Scientist: The target is a DUF5348 domain-containing protein from Clostridium, with this sequence: MIIDVNAEIDFHNIDKGDILMMANGAVWLVVHDDIYFRGVDLTNNRVEDYEDNFPTPYGLCIHLEATEECKIIRHIASNDLILTIAE

The starting antibody Fv, numbered sequentially along each chain, is: VH: QVQLQESGPGLVKPSETLSLTCSISGVSVSSGSSSWIRQSPGKGLEWIGYIYRGRATLYNPSLKSRLTISVDTSKNQFSLKITSVTAADTAVYYCASTDHSRNRALAYWGQGTPVTVSS VL: EIVLTQSPATLSVSPGGRASLSCRASQSINIFLSWYQQKPGQAPRLVIYGASNRATDISPRFSGSRSGTDFNLTISRMQSGDFAVYFCQQPYDEFLTFGQGTKLEIK

Colleague: All structures and binding effects here are computed predictions, not measurements.

Scientist: Should heavy Asn103Leu with light Glu94Asp be considered a gain-of-binding candidate?

Colleague: Yes, it gains predicted binding, and both substitutions are kept. In CDR-L3, Glu94 hydrogen-bonds to target His12 and rests against Tyr58; the shorter Asp94 only grazes target Thr56, Tyr58 and Gly59. Heavy 103 skims target Tyr36 either way, while heavy Arg104 gains contact with target Asn53. These contacts don't clearly explain the gain.

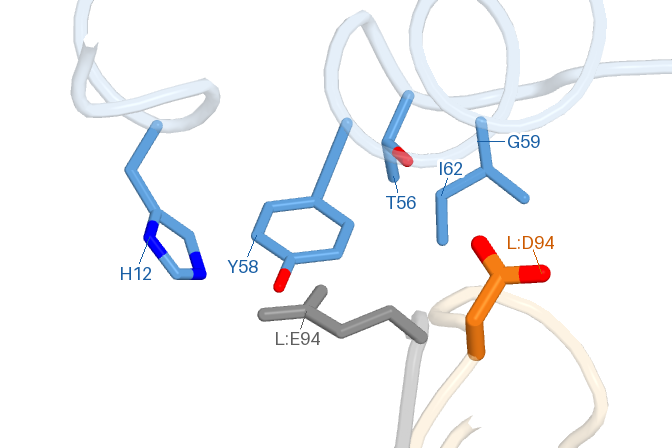
Light Glu94Asp near target His12, Tyr58 and Gly59, with the old side chain gray, the new one orange and target residues blue. The close-ups each come from a single predicted structure, whose polar contacts are dashed; a bond that most other predictions lack is treated as absent in the text.

Scientist: Does heavy Tyr50Phe improve binding, or is it a liability?

Colleague: It's predicted to be a severe liability. Tyr50, in CDR-H2, only brushes target Ile62, yet without its hydroxyl the complex has no reliable placement. So faint a contact doesn't account for that.

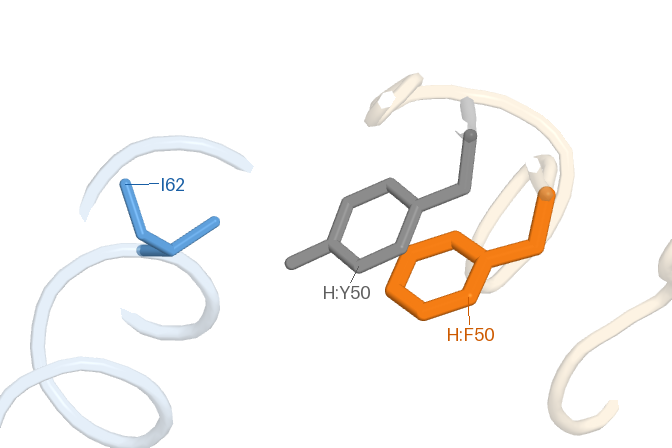
Heavy Tyr50Phe beside target Ile62.

Scientist: Does heavy Ser33Tyr make a better or a worse binder?

Colleague: A better predicted binder, so it stays. Ser33, in CDR-H1, has no lasting target contact, whereas tyrosine just reaches the target's Asp52, Asn53 and Phe54 loop. Light Asp94 also gains a hydrogen bond to the backbone of target Gly59. The ring may fill spare room and steady the fit.

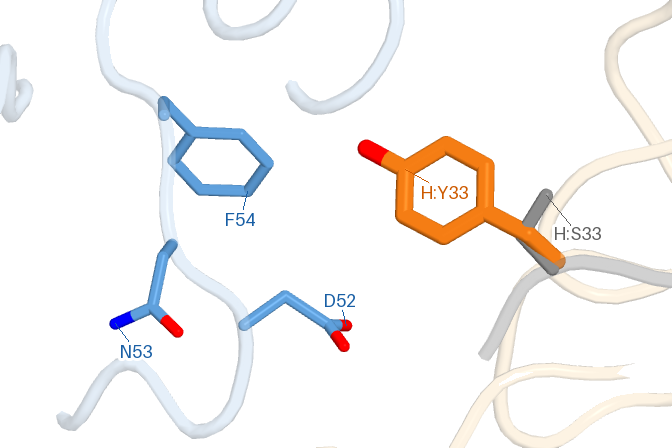
Heavy Ser33Tyr with target Asp52, Asn53 and Phe54.

Scientist: If heavy Tyr33Arg and light Pro91Gly were the only differences from the best design so far, would binding remain the same?

Colleague: No, it is expected to decrease. Arg33 forms a salt bridge with target Asp52, but heavy Tyr52 and Arg53 both lose their hold on that aspartate, suggesting competition for one partner. Light 91 grazes target Pro55 either way, though glycine could loosen its loop.

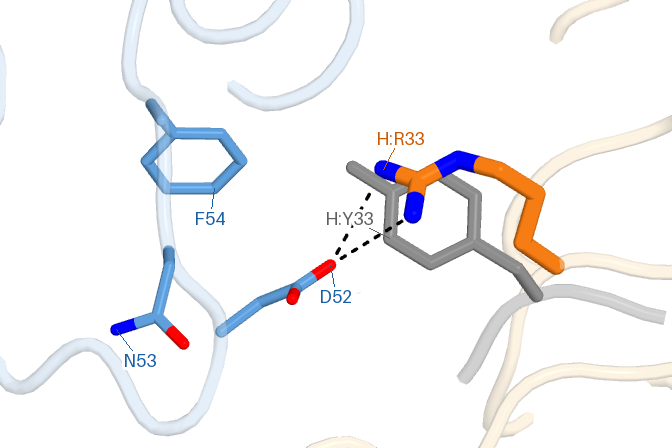
Heavy Tyr33Arg with target Asp52, Asn53 and Phe54.

Scientist: Would heavy Ala56Asp, light Asn30Asp and light Tyr92Phe count as a gain of binding?

Colleague: No, the predicted loss is large. Ala56 skims target Ile62 and Ala66; Asp56 hydrogen-bonds to target His63, as heavy Tyr50 now does. Meanwhile, heavy Tyr52 loses its bonds to target Asp52 and His63, which may be the real cost. Light 30 eases away from target Ile35, and light Phe92 preserves the contacts with target Pro55 and Thr56.

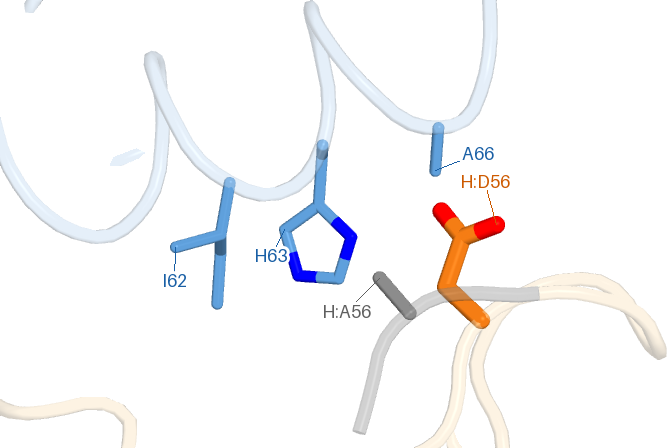
Heavy Ala56Asp beside target Ile62, His63 and Ala66.

Scientist: Are heavy Leu103Met and light Phe95Leu an improvement or a liability?

Colleague: A predicted liability. Position 103, in CDR-H3, stays marginal, near target Tyr36. Light Phe95 lies against target Tyr58, but leucine loses that contact, as does heavy Leu58, and heavy Arg104 stops packing against target Asn53. The aromatic ring may suit this helical patch better, though the pair doesn't isolate it.

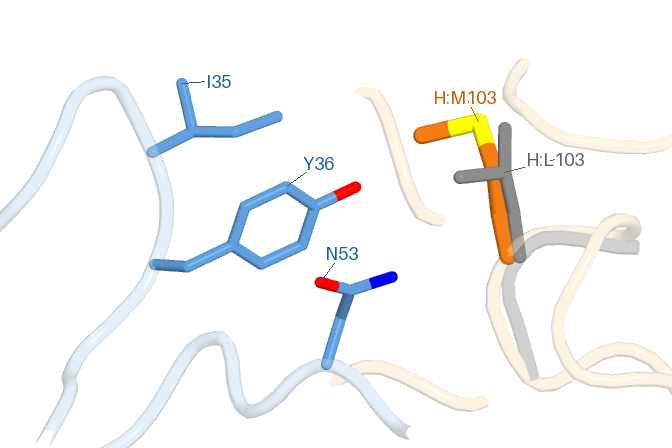
Heavy Leu103Met near target Ile35, Tyr36 and Asn53.

Scientist: Do heavy Tyr33Phe and Tyr50Arg give a better or a worse binder?

Colleague: A much worse one, by prediction. Phe33 settles against target Phe54, but Arg50 gives up the light touch on target Ile62. Heavy Tyr52 loses target Ala66, and heavy Leu58 loses target Tyr58. A charge may sit poorly beside this largely hydrophobic helix face.

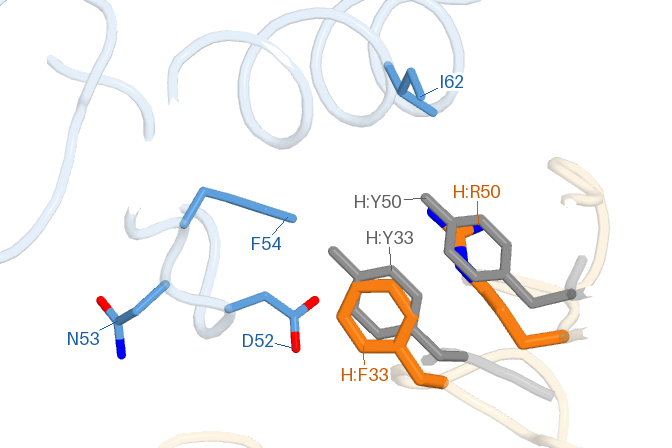
Heavy Tyr33Phe and Tyr50Arg with target Asp52, Phe54 and Ile62.

Scientist: With heavy Tyr52Phe as the only change, would binding stay the same?

Colleague: No, computed binding falls sharply. This CDR-H2 tyrosine hydrogen-bonds to target Asp52 and His63, linking a loop to a helix. Phenylalanine lies against target Phe54 and His63 but makes neither bond, and heavy His100 loses target Glu51. The hydroxyl appears central.

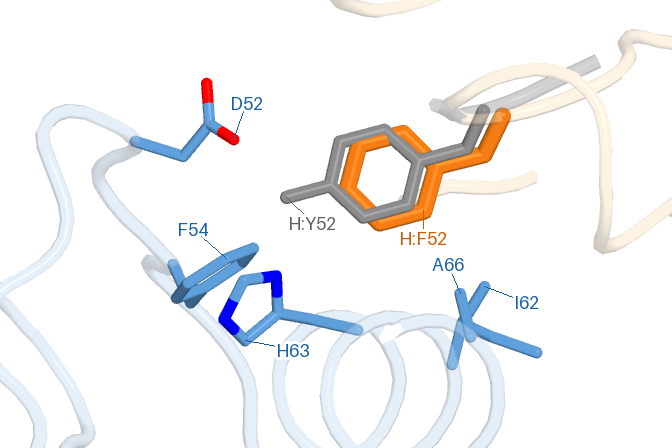
Heavy Tyr52Phe among target Asp52, Phe54, Ile62, His63 and Ala66.

Scientist: Should heavy Ser31Arg, heavy Arg53Trp and light Tyr92Trp be considered a gain?

Colleague: No, they lose much predicted binding, leaving no dependable pose. Beforehand, Ser31 grazes target Asp52, Arg53 pairs with its charge, and light Tyr92 rests on target Pro55 and Thr56. Tryptophan cannot supply that salt bridge, and three larger side chains may crowd the interface.

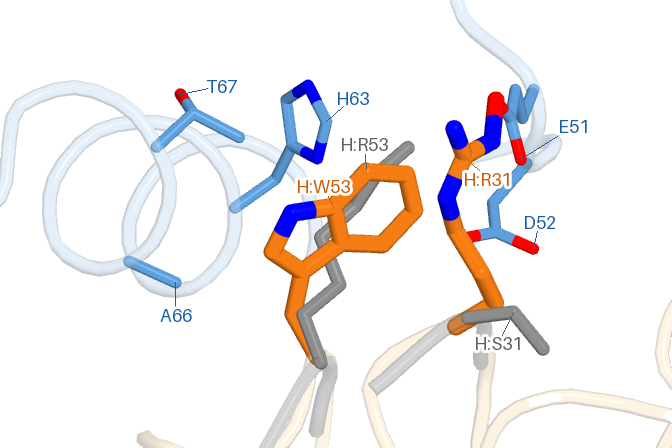
Heavy Arg53Trp and Ser31Arg near target Glu51, Asp52 and His63.

Scientist: Do heavy Arg104Tyr and light Phe95Met help, or are they a liability?

Colleague: They're a major predicted liability, and the binding arrangement becomes uncertain. Arg104 lies along target Asn53 and Pro55, hydrogen-bonding to the Asn53 backbone, while Phe95 meets target Tyr58. A rigid tyrosine may not reproduce arginine's reach, and methionine lacks the ring; either could matter.

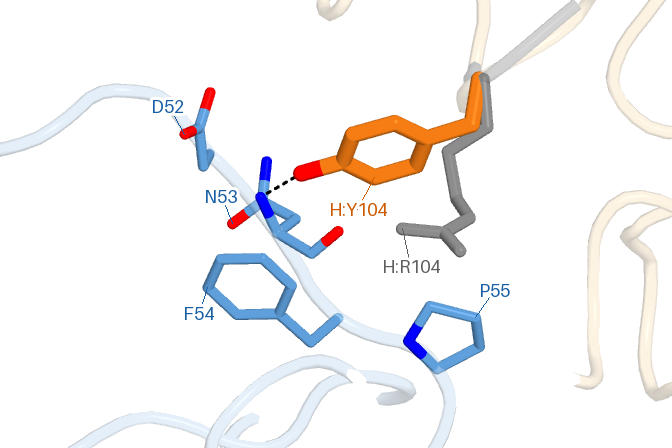
Heavy Arg104Tyr beside target Asn53 and Pro55.

Scientist: Is the binder better or worse with heavy Tyr33Asn and Leu58Phe?

Colleague: Far worse in the prediction, and it shifts position. Asn33 no longer reaches the target loop, and heavy 58 moves from target Tyr58 to Ile62 and His63. Heavy Tyr50 gains a hydrogen bond to target His63 while heavy Tyr52 loses its own. New contacts apparently fail to compensate for that disruption.

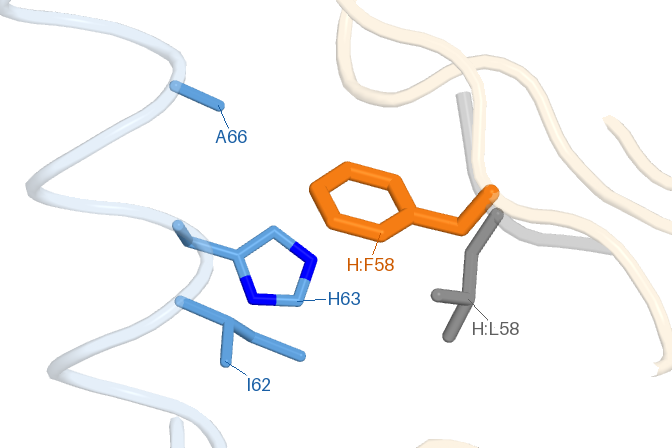
Heavy Leu58Phe near target Ile62, His63 and Ala66, with the old binder laid onto the new pose.

Scientist: If heavy Tyr52Leu were the only difference, would binding hold?

Colleague: No, it is predicted to drop steeply. Leucine retains only packing against target His63, losing both hydrogen bonds and the contacts with target Asp52 and Ala66. As with phenylalanine, hydrophobic bulk alone seems insufficient.

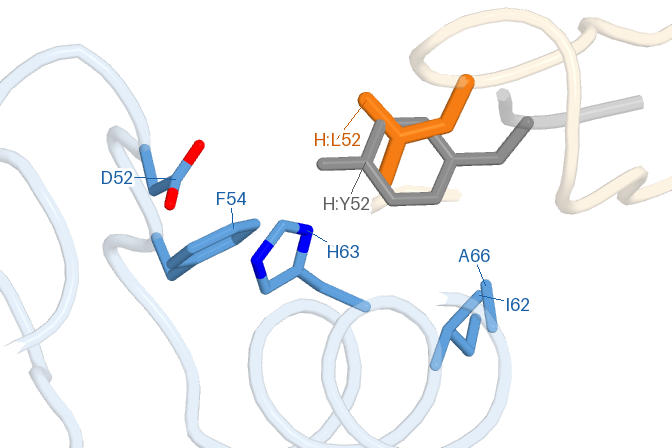
Heavy Tyr52Leu among target Asp52, Phe54, Ile62, His63 and Ala66.

Scientist: Do heavy Ser31Lys, Tyr50Phe and Tyr59Leu make a gain-of-binding candidate?

Colleague: Yes, predicted binding rises, and all three are carried forward. Where Ser31 grazes target Asp52, lysine forms a salt bridge with target Glu51. Heavy Arg53 adds contact with target Thr67. Position 50 still brushes target Ile62, and 59 stays off the target. The new charge pair is a plausible cause, though not isolated. Tyr50Phe fares badly alone in an earlier design, so its effect seems to depend on context.

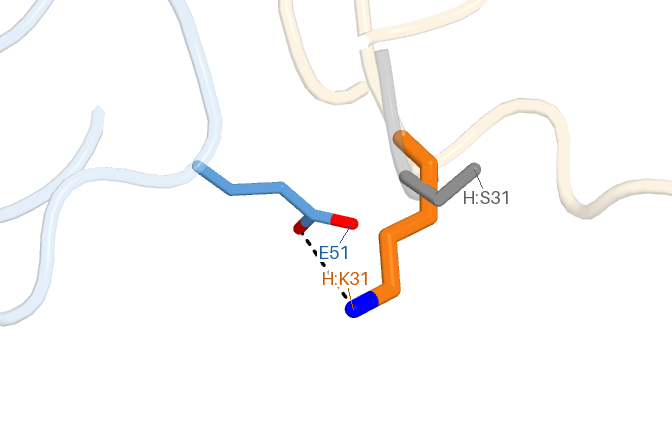
Heavy Ser31Lys with target Glu51.

Scientist: Do heavy His100Arg and light Asn30Asp improve binding, or are they a liability?

Colleague: They're a liability in the modelling. His100, in CDR-H3, sits against target Glu51; arginine only skims Glu51 and Asn53, forming no salt bridge despite its charge. Light 30 stays marginal at target Ile35. Heavy Arg55 gains a hydrogen bond to the target's Ala66 backbone, but the lost histidine packing may matter more.

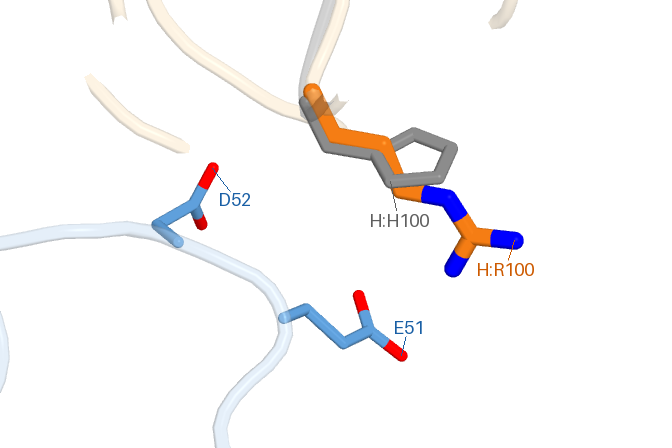
Heavy His100Arg near target Glu51 and Asp52.

Scientist: Do heavy Tyr52Ser, light Pro91Val and light Tyr92Asn make a better or a worse binder?

Colleague: A much worse predicted binder, without a trustworthy pose. Serine has a hydroxyl but is probably too short to link target Asp52 and His63. The light substitutions also remove a ring from target Pro55 and Thr56 and a proline grazing Pro55, so the cause may be shared.

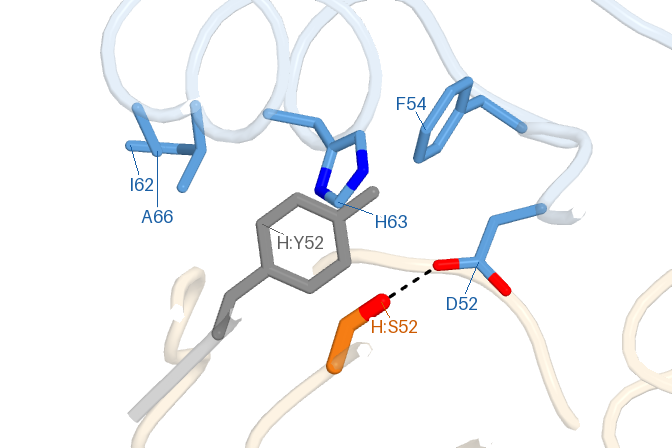
Heavy Tyr52Ser among target Asp52, Phe54, Ile62, His63 and Ala66.

Scientist: With only light Phe32Gly changed, would binding remain the same?

Colleague: No, expected binding falls greatly, and no convincing arrangement emerges. Phe32, in CDR-L1, nestles against target Ile35, Tyr36 and Pro55. Glycine has no side chain to cover that hydrophobic patch and may also loosen the loop.

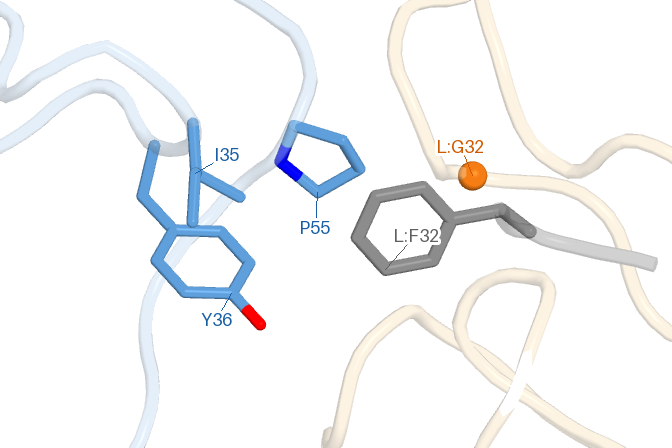
Light Phe32Gly beside target Ile35, Tyr36 and Pro55.

Scientist: Which design is best overall?

Colleague: The one with heavy Ser31Lys, Ser33Tyr, Tyr50Phe, Tyr59Leu and Asn103Leu, plus light Glu94Asp. It is predicted to bind far better than the start, with a confidently modelled interface: VH: QVQLQESGPGLVKPSETLSLTCSISGVSVSKGYSSWIRQSPGKGLEWIGFIYRGRATLLNPSLKSRLTISVDTSKNQFSLKITSVTAADTAVYYCASTDHSRLRALAYWGQGTPVTVSS VL: EIVLTQSPATLSVSPGGRASLSCRASQSINIFLSWYQQKPGQAPRLVIYGASNRATDISPRFSGSRSGTDFNLTISRMQSGDFAVYFCQQPYDDFLTFGQGTKLEIK

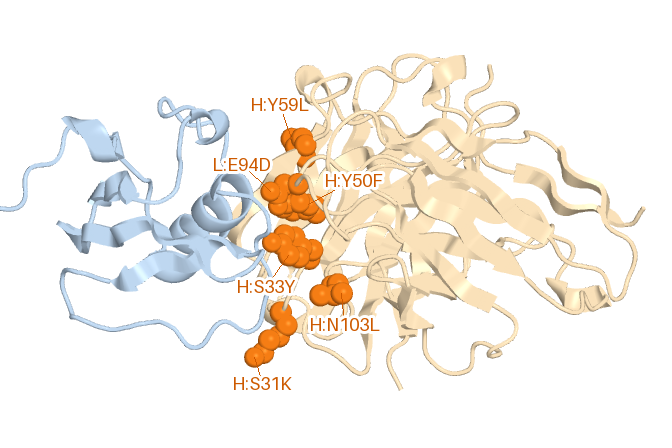
The final complex, with the target pale blue, the binder pale orange and side chains that differ from the start as orange spheres.

Scientist: What does this target want from a binder?

Colleague: The predictions favor tyrosine at heavy 52, with both ring and hydroxyl, linking target Asp52 and His63. Around it, they favor positive partners for the target's acids: heavy Lys31 for Glu51, Arg53 for Asp52 and Arg55 for Glu69. Heavy Tyr33, His100 and Arg104 line the target loop from Glu51 to Pro55.

On the light chain, they favor aromatics: Phe32 at target Ile35, Tyr36 and Pro55, Tyr92 at Pro55 and Thr56, and Phe95 joining heavy Leu58 at Tyr58. Light Asp94 suits the target's Gly59 backbone. Most of these preferences rest on contacts or combined substitutions; heavy 33, heavy 52 and light 32 have single-substitution support.

They disfavor stripping away those rings, or adding contacts at target Asp52 or His63 that cost heavy Tyr52 its hydrogen bonds.